Target, the UPF0102 protein ADN00_15205 from Chloroflexota: MKRTKQQTGRIGEQLAADFLTRQGFEIAGRNVRTSSGEIDLLARRGDLLVFVEVKTRTSTRFGFPEEAITPKKMARMMACAEEYLQNHAECDQEWRLDVISILAENSRNDPQIEWFENVFS

Starting binder, a nanobody numbered sequentially along its chain: EVQLVESGGGLVQAGGSLGLSCSASGLTFILVEMGWYRQAPGKQREFVARIFILGATNYADTVKGRFTISRDNAKNTVYLQMNSLKPEDTAVYYCSSRSQGGPAYWGQGTLVTVSS

Structure prediction before any mutation:
Amino acid sequence: MKRTKQQTGRIGEQLAADFLTRQGFEIAGRNVRTSSGEIDLLARRGDLLVFVEVKTRTSTRFGFPEEAITPKKMARMMACAEEYLQNHAECDQEWRLDVISILAENSRNDPQIEWFENVFS
Amino acid sequence: EVQLVESGGGLVQAGGSLGLSCSASGLTFILVEMGWYRQAPGKQREFVARIFILGATNYADTVKGRFTISRDNAKNTVYLQMNSLKPEDTAVYYCSSRSQGGPAYWGQGTLVTVSS
């Protein structure tokens, strides 16, 4: 194993940011800290603000078994988003929570990306 | 069917206070954000305040510090306490609800008139 979990996470976050940019989003923030936790990516397209959780894997042993968000993780993502929105006073902002799953195998240079839009709904 | 019913509107002197309430039915109240909007005669409807599922709030700059939104999940009710009212706050006030990825719903409105 040639990479740490931290290095893998940073690669996955950059791949997710690049992917979102290709979809027409601007990256408004990375690793945004709140009292409730950290927002991996914050992306904007027009009037839409998207809070993104990035999940990165280097193995397909179980496929994508952890793409589902646990109730506890969902609650934390929601708390982070609400705290962020509260602190932006001009915000009649349309917003949602997304997950991007990245499979970045060490021996491959074409990562596999799955985009799960609006995961709270 | 979703129903939002506003109450508490009326006539009040400038500098005074007024409390609005909005009762919600036909939805799962703890899973929606709630808001207040207003529309003055001849103007576009504008955002006033919103309260999110976990209780965080957001206000228009024009009302910040004077208005307070709150929710009572046991009563399926959202409130707007309006203090230090000005003539420019005169409008029909609408309650709204929204779930992520779903449609927004609106009440019929309640008139607030602030006289000098």
């Amino acid at each position: 194993m040639k990479r740490t979990k931290q290095q893998t996470g940073r690669i996955g976050e950059q791949l997710a940011a690049d992917f979102l940019t290709r979809q027409g989003f601007e990256i408004a923030g990375r690793n945004v800290r709140t009292s409730s936790g950290e927002i991996d990516l914050l992306a904007r397209r027009g009037d839409l603000l998207v809070f993104v959780e990035v999940k990165t894997r280097t193995s397909t042993r179980f496929g994508f078994p952890e793409e589902a968000i646990t109730p506890k993780k969902m609650a934390r993502m929601m708390a982070c988003a609400e705290e962020y929105l509260q602190n932006h006073a001009e915000c009649d902002q349309e917003w949602r929570l997304d997950v991007i799953s990245i499979l970045a195998e060490n021996s491959r240079n074409d990562p596999q990306i799955e985009w799960f839009e609006n995961v709270f709904s | 069917e979703v129903q939002l019913v506003e109450s508490g509107g009326g006539l009040v002197q400038a500098g005074g206070s007024l409390g609005l309430s909005c009762s919600a039915s036909g939805l799962t109240f703890i899973l929606v954000e709630m808001g207040w909007y207003r529309q003055a005669p001849g103007k576009q409807r504008e955002f006033v305040a919103r309260i999110f599922i976990l209780g965080a709030t957001n206000y228009a700059d024009t009302v910040k510090g004077r208005f307070t939104i709150s929710r009572d999940n046991a009563k399926n009710t959202v409130y707007l306490q309006m203090n230090s009212l000005k003539p420019e706050d005169t409008a029909v006030y609408y309650c709204s609800s929204r779930s992520q990825g779903g449609p927004a719903y609106w009440g019929q409105g309640t008139l607030v008139t602030v006289s000098s």

The site spans a helical stretch of the target from Ala75 to Gln86, a loop containing Asp92, a strand from Glu94 to Leu97, and the tail around Phe120. At the start, the binder's CDR2 lies along the helix, its framework meets the loop, and CDR1 and CDR3 reach the strand. All structures and binding outcomes here are computer predictions, not measurements.

## Mutant 1: I30P and S99K

How does the starting design respond to proline in CDR1 and lysine in CDR3?

Result: The mutant ranks better and becomes the current lead, carrying both changes forward. Neither position touches the target steadily before or after, and binder Tyr37 loses its hydrogen bond to target Asp92, so the contacts do not explain the gain. Proline might stiffen its loop, and lysine might suit the target's acidic residues, but neither is tested alone.

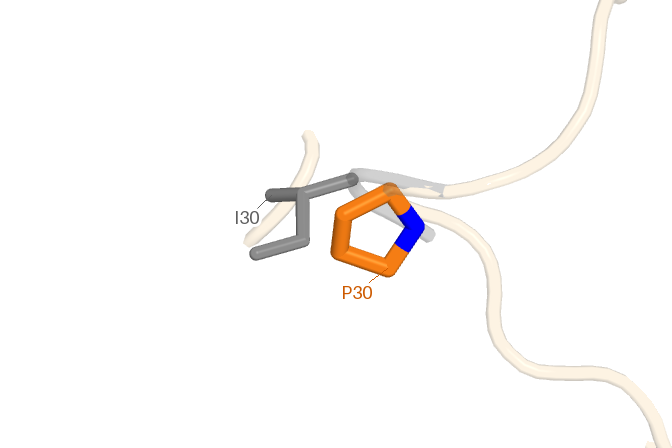
Close-up of I30P, with the old side chain gray and the new one orange; target residues, blue in these close-ups, are too distant to appear here. These views use one predicted model apiece and draw its polar contacts as dashes; the description keeps to bonds found in a majority of the models.

## Mutant 2: R50N

What happens when CDR2's Arg50 becomes asparagine?

Result: It ranks far worse than the current lead. Arg50 hydrogen-bonds to the target backbone at Cys91 and Gln93 and rests against Asp92, whereas the mutant has no reliable pose. Asparagine probably lacks the reach and positive charge that suit this acidic loop.

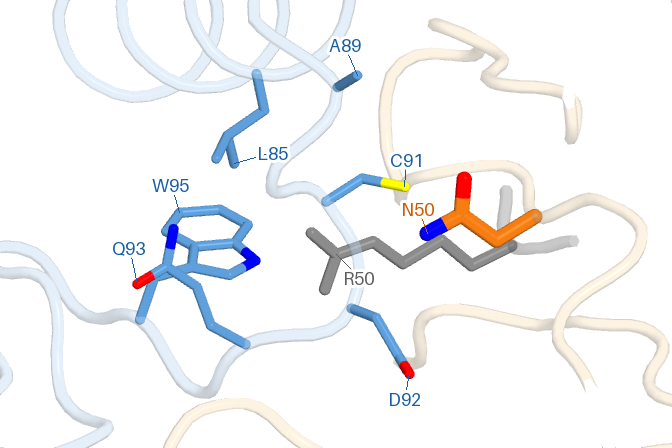
R50N with target residues including Cys91, Asp92 and Gln93.

## Mutant 3: E33D and L54I

What follows from a shorter acid in CDR1 and a leucine isomer in CDR2?

Result: The pair underperforms badly in silico. In the lead, Glu33 hydrogen-bonds to target Trp95, while Leu54 nestles against target Met78, Ala79 and Glu82. The mutant cannot be placed with confidence. Aspartate may fall short of Trp95, or isoleucine's earlier branch may fit the helix poorly.

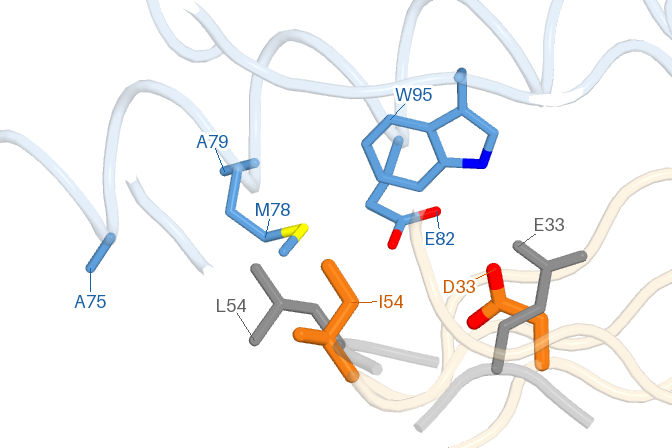
L54I and E33D with target Met78, Ala79, Glu82 and Trp95.

## Mutant 4: A56V

How does valine compare with alanine at CDR2 position 56?

Result: Valine is predicted to diminish binding sharply. Ala56 sits against target Glu82 and Gln86, and its backbone hydrogen-bonds to Glu82. With valine, no dependable pose emerges, suggesting that a branched side chain crowds this close approach to the helix.

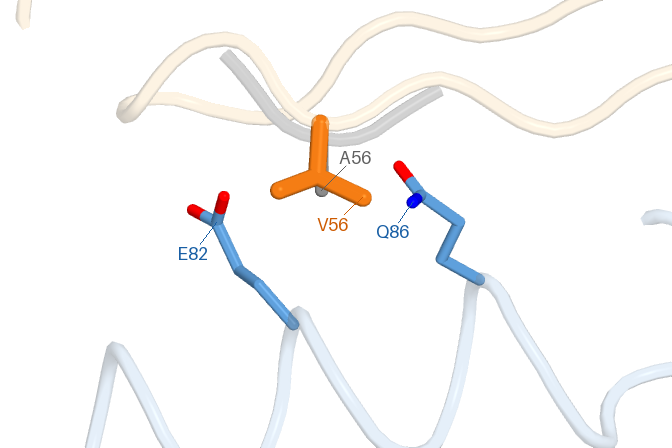
A56V laid onto the earlier design's pose, with target Glu82 and Gln86.

## Mutant 5: F52V

What is the effect of exchanging CDR2's Phe52 for valine?

Result: This mutant ranks much worse. The phenyl ring spans target Glu82 and Leu85 on the helix and Trp95 on the strand. Valine leaves the binding mode uncertain, probably because it is hydrophobic but too small to bridge the two surfaces.

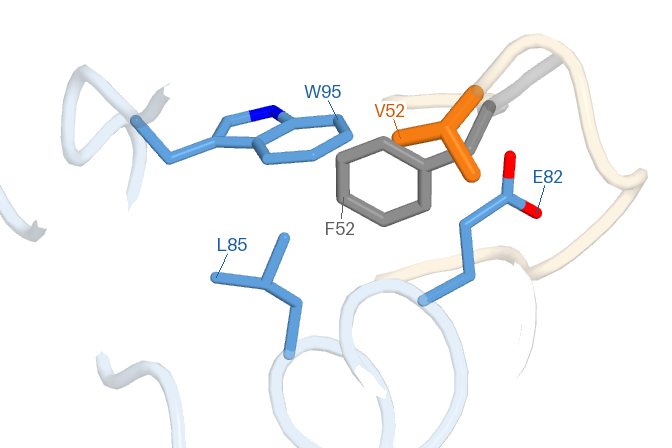
F52V laid onto the earlier design's pose, with target Glu82, Leu85 and Trp95.

## Mutant 6: L54Y

How does tyrosine alone fare at CDR2 position 54?

Result: It underperforms the lead by a wide margin in silico. Tyrosine keeps leucine's contacts with target Met78 and Glu82 but trades Ala79 for Ala75. Binder Ala56 loses its backbone hydrogen bond to Glu82, and Arg50 stops resting on target Asp92. The larger ring seems to shift CDR2 out of its seat.

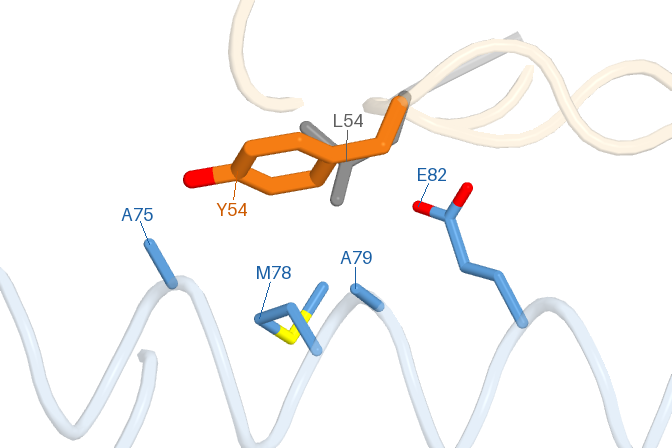
L54Y with target Ala75, Met78, Ala79 and Glu82.

## Mutant 7: L31Y

What does tyrosine do at CDR1 position 31?

Result: The ranking is essentially unchanged, and the lead stays. Leu31 has no steady target contact, and tyrosine only grazes target Phe120. Binder Tyr37 and Asn58 gain hydrogen bonds to target Asp92 and the Leu85 backbone, respectively, while Arg50 loses its packing against Asp92. Position 31 appears peripheral.

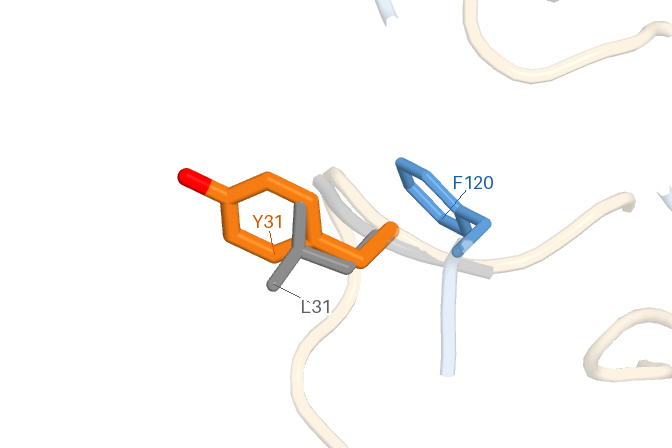
L31Y with target Phe120.

## Mutant 8: I53L

What comes of switching isoleucine to leucine at CDR2 position 53?

Result: I53L outperforms the lead in silico and joins I30P and S99K in the new current lead. Both isomers lie against target Phe120 and hydrogen-bond through their backbone to target Glu82. The differences appear nearby: binder Pro30 now meets Phe120, and Val32 meets both Phe120 and Trp95. Binder Tyr37, Phe47 and Arg50 give up some contacts with target Cys91 and Asp92. Leucine's shape may let CDR1 settle onto the aromatic residues, a gain that apparently outweighs those losses.

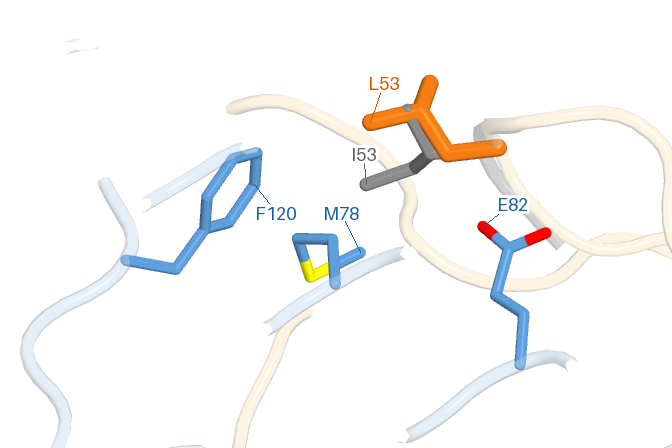
I53L with target Met78, Glu82 and Phe120.

## Mutant 9: G55K and Q100L

How does the lead respond to lysine in CDR2 and leucine in CDR3?

Result: Together they rank far worse. Gly55's backbone hydrogen bond to target Glu82 disappears. Gln100 hydrogen-bonds to target Asn118 and the backbone of Leu97 and Phe120, whereas leucine only packs against Trp95, Leu97 and Phe120. Binder Pro30, Val32 and Leu53 also leave Phe120. Losing glutamine's amide is a plausible cause, although the changes are not separated.

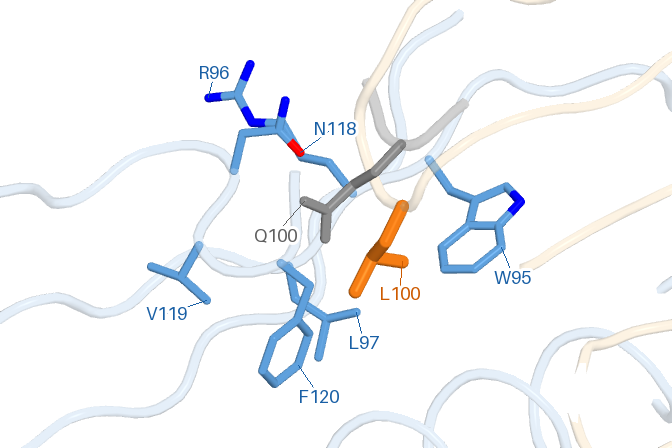
Q100L with target residues including Trp95, Leu97, Asn118 and Phe120.

## Mutant 10: N58G and G102S

What if CDR2 loses a side chain while CDR3 gains one?

Result: The combination is predicted to diminish binding greatly. Asn58 hydrogen-bonds to the target's Gln86 backbone and touches Ala89; glycine does neither. Ser102, like the glycine before it, just brushes target Glu94. Binder Pro30 and Val32 lose target Phe120. The missing amide, altered CDR3 flexibility or both could be responsible.

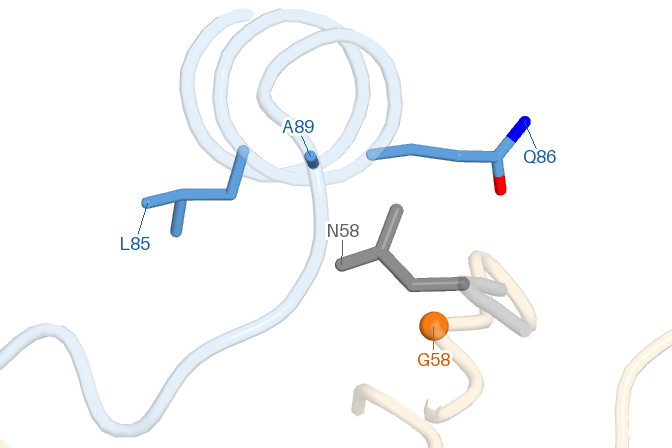
N58G with target Leu85, Gln86 and Ala89.

## Mutant 11: L54F and R98G

How do phenylalanine in CDR2 and glycine in CDR3 fare together?

Result: They rank much worse than the lead. No trustworthy pose remains to compare with Leu54's fit on the helix, or with Arg98's salt bridge to target Asp92 and packing on Gln93. Phenylalanine may misfit as tyrosine seemed to, and glycine cannot form that salt bridge, so either change could account for the drop.

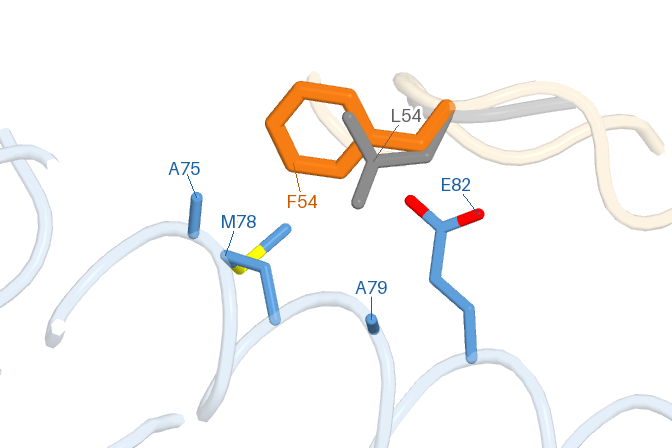
L54F laid onto the earlier design's pose, with target Ala75, Met78, Ala79 and Glu82.

## Mutant 12: G102V

What does valine alone do at CDR3 position 102?

Result: In silico, it underperforms heavily. Valine presses against target Glu94, which glycine scarcely reaches, but binder Pro30 loses target Phe120 and Arg50 loses its hydrogen bond to the target's Ala89 backbone. A side chain here may distort CDR3 and shift the binder, which could also apply to the earlier serine.

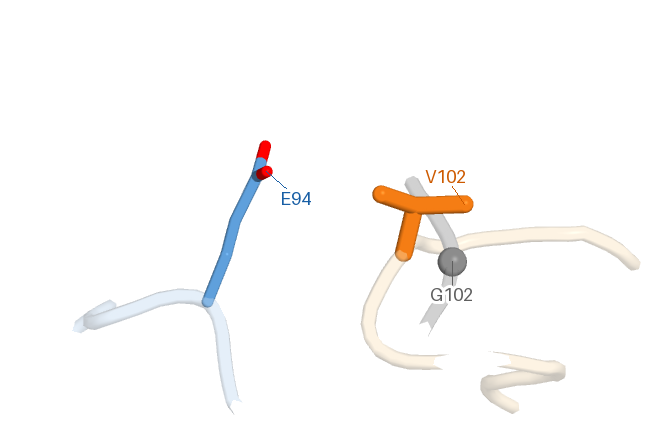
G102V with target Glu94.

## Mutant 13: L53Y and G55L

What happens with larger side chains at these two CDR2 positions?

Result: The mutant ranks about level with the lead and is not carried forward. Tyr53 keeps leucine's contacts with target Phe120 and Glu82. Leu55 only skims Glu82, without glycine's backbone hydrogen bond, and contacts along the target's loop reshuffle. That bond therefore seems dispensable in this combination, which casts more suspicion on Q100L in mutant 9 without clearing G55K.

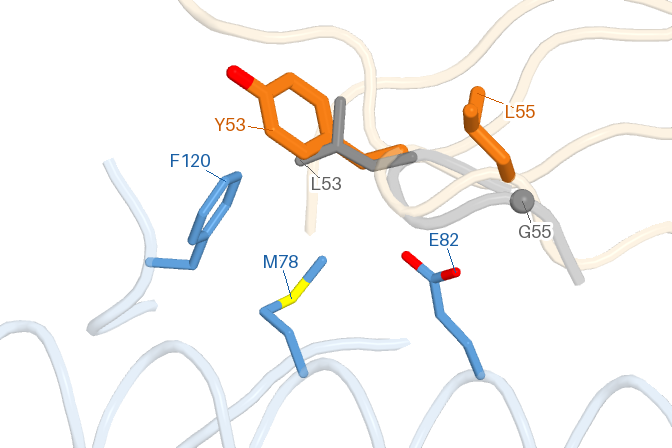
L53Y and G55L with target Met78, Glu82 and Phe120.

## Mutant 14: R50I and L53R

What if CDR2 has isoleucine at position 50 and arginine at 53?

Result: This arrangement ranks far worse. Arg50's salt bridge to target Asp92 and hydrogen bond to the Ala89 backbone give way to isoleucine packing on Cys91. Arg53 keeps the backbone bond to target Glu82 but lies against Met78 instead of Phe120, and binder Pro30 and Val32 lose their aromatic partners. Both charge pairing and hydrophobic packing suffer, so neither change can be singled out.

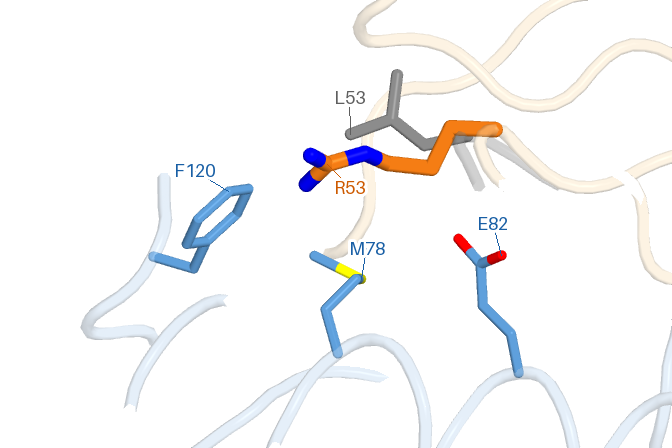
L53R with target Met78, Glu82 and Phe120.

## Mutant 15: G101W

How does tryptophan compare with glycine at CDR3 position 101?

Result: Tryptophan is predicted to diminish binding substantially. Gly101 makes a backbone-to-backbone hydrogen bond with target Trp95. The new ring touches target Leu48, Glu94, Arg96 and Asn118, but that bond is gone, and binder Arg50 loses contacts with the target's loop. Bulk probably keeps CDR3 from lying close to the strand.

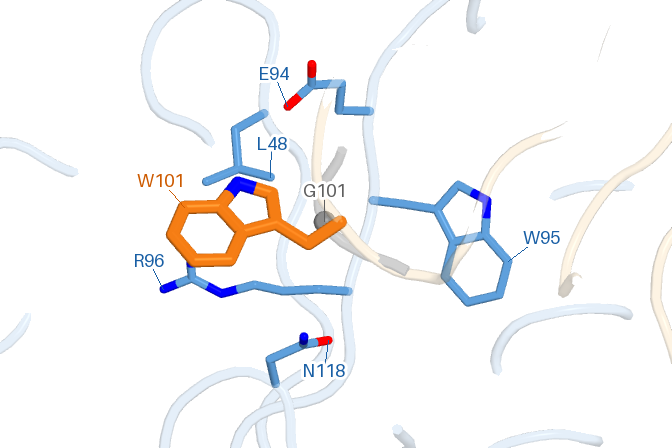
G101W with target Leu48, Glu94, Trp95, Arg96 and Asn118.

## Mutant 16: P30H and G101Y

What follows from histidine in CDR1 and tyrosine in CDR3?

Result: The pair ranks well below the lead. There, Pro30 rests on target Phe120 and Ser121, and Gly101 pairs with the Trp95 backbone; the mutant has no convincing pose. Tyrosine may obstruct the strand as tryptophan seemed to, though histidine could contribute too.

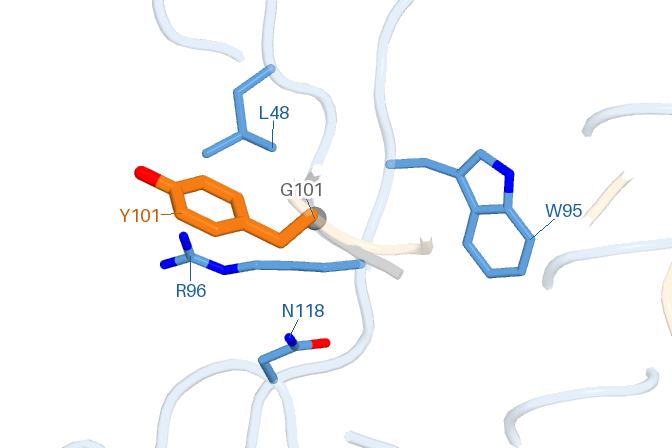
G101Y with target Leu48, Trp95, Arg96 and Asn118.

## Mutant 17: R98H and G102T

How does CDR3 respond to histidine at 98 and threonine at 102?

Result: The mutant underperforms markedly in silico, and its placement on the target is unresolved. Histidine is shorter than arginine and mostly neutral, so it is unlikely to sustain the salt bridge to target Asp92. Threonine, branched like valine, may constrain the loop near target Glu94. Their separate effects are unknown.

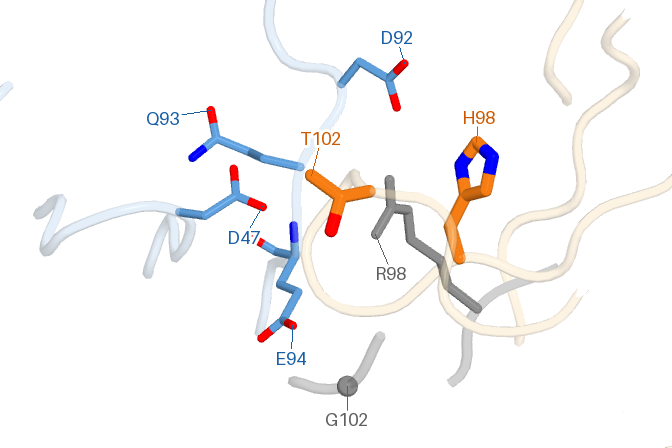
R98H and G102T laid onto the earlier design's pose, with target Asp47, Asp92, Gln93 and Glu94.

## The overall best design

Mutant 8, carrying I30P, I53L and S99K, is the overall best. It ranks far better than the start, and its interface is predicted with confidence.

Final sequence: EVQLVESGGGLVQAGGSLGLSCSASGLTFPLVEMGWYRQAPGKQREFVARIFLLGATNYADTVKGRFTISRDNAKNTVYLQMNSLKPEDTAVYYCSSRKQGGPAYWGQGTLVTVSS

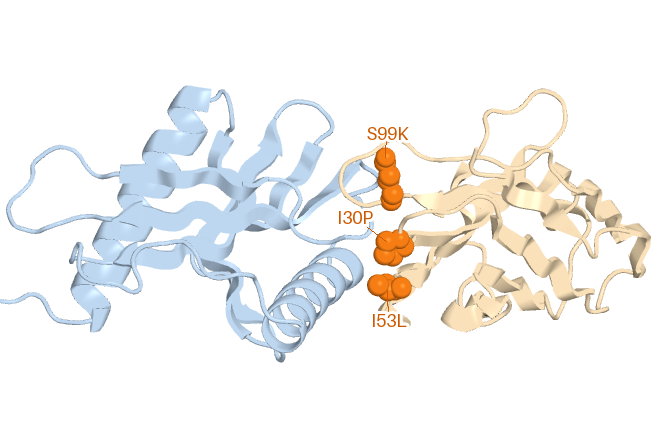
The final complex, with the target pale blue, the binder pale orange, and side chains that differ from the start as orange spheres.

## What this target wants

Along the helix, the predictions favor a close-fitting CDR2, its backbone hydrogen-bonding to target Glu82 and Gln86. They favor aromatic Phe52 bridging helix and strand, Leu54 against target Met78 and Ala79, and small Ala56.

Around target Trp95 and Phe120, they favor hydrophobic packing from binder Pro30, Val32 and Leu53. Tyrosine at 53 is tolerated alongside Leu55, and position 31 accepts tyrosine too.

Near target Asp92, they favor the long, positive side chains of binder Arg50 and Arg98. Binder Glu33, Asn58 and Gln100 supply hydrogen bonds, while glycines at 101 and 102 appear to let CDR3 approach the strand. The support for positions 33, 58, 98 and 100 rests on contacts and paired changes only.

The predictions disfavor shrinking the side chains at 50 or 52 and adding bulk at 54, 56, 101 or 102. In these models, a new contact is a poor trade when it costs backbone hydrogen bonds or established packing.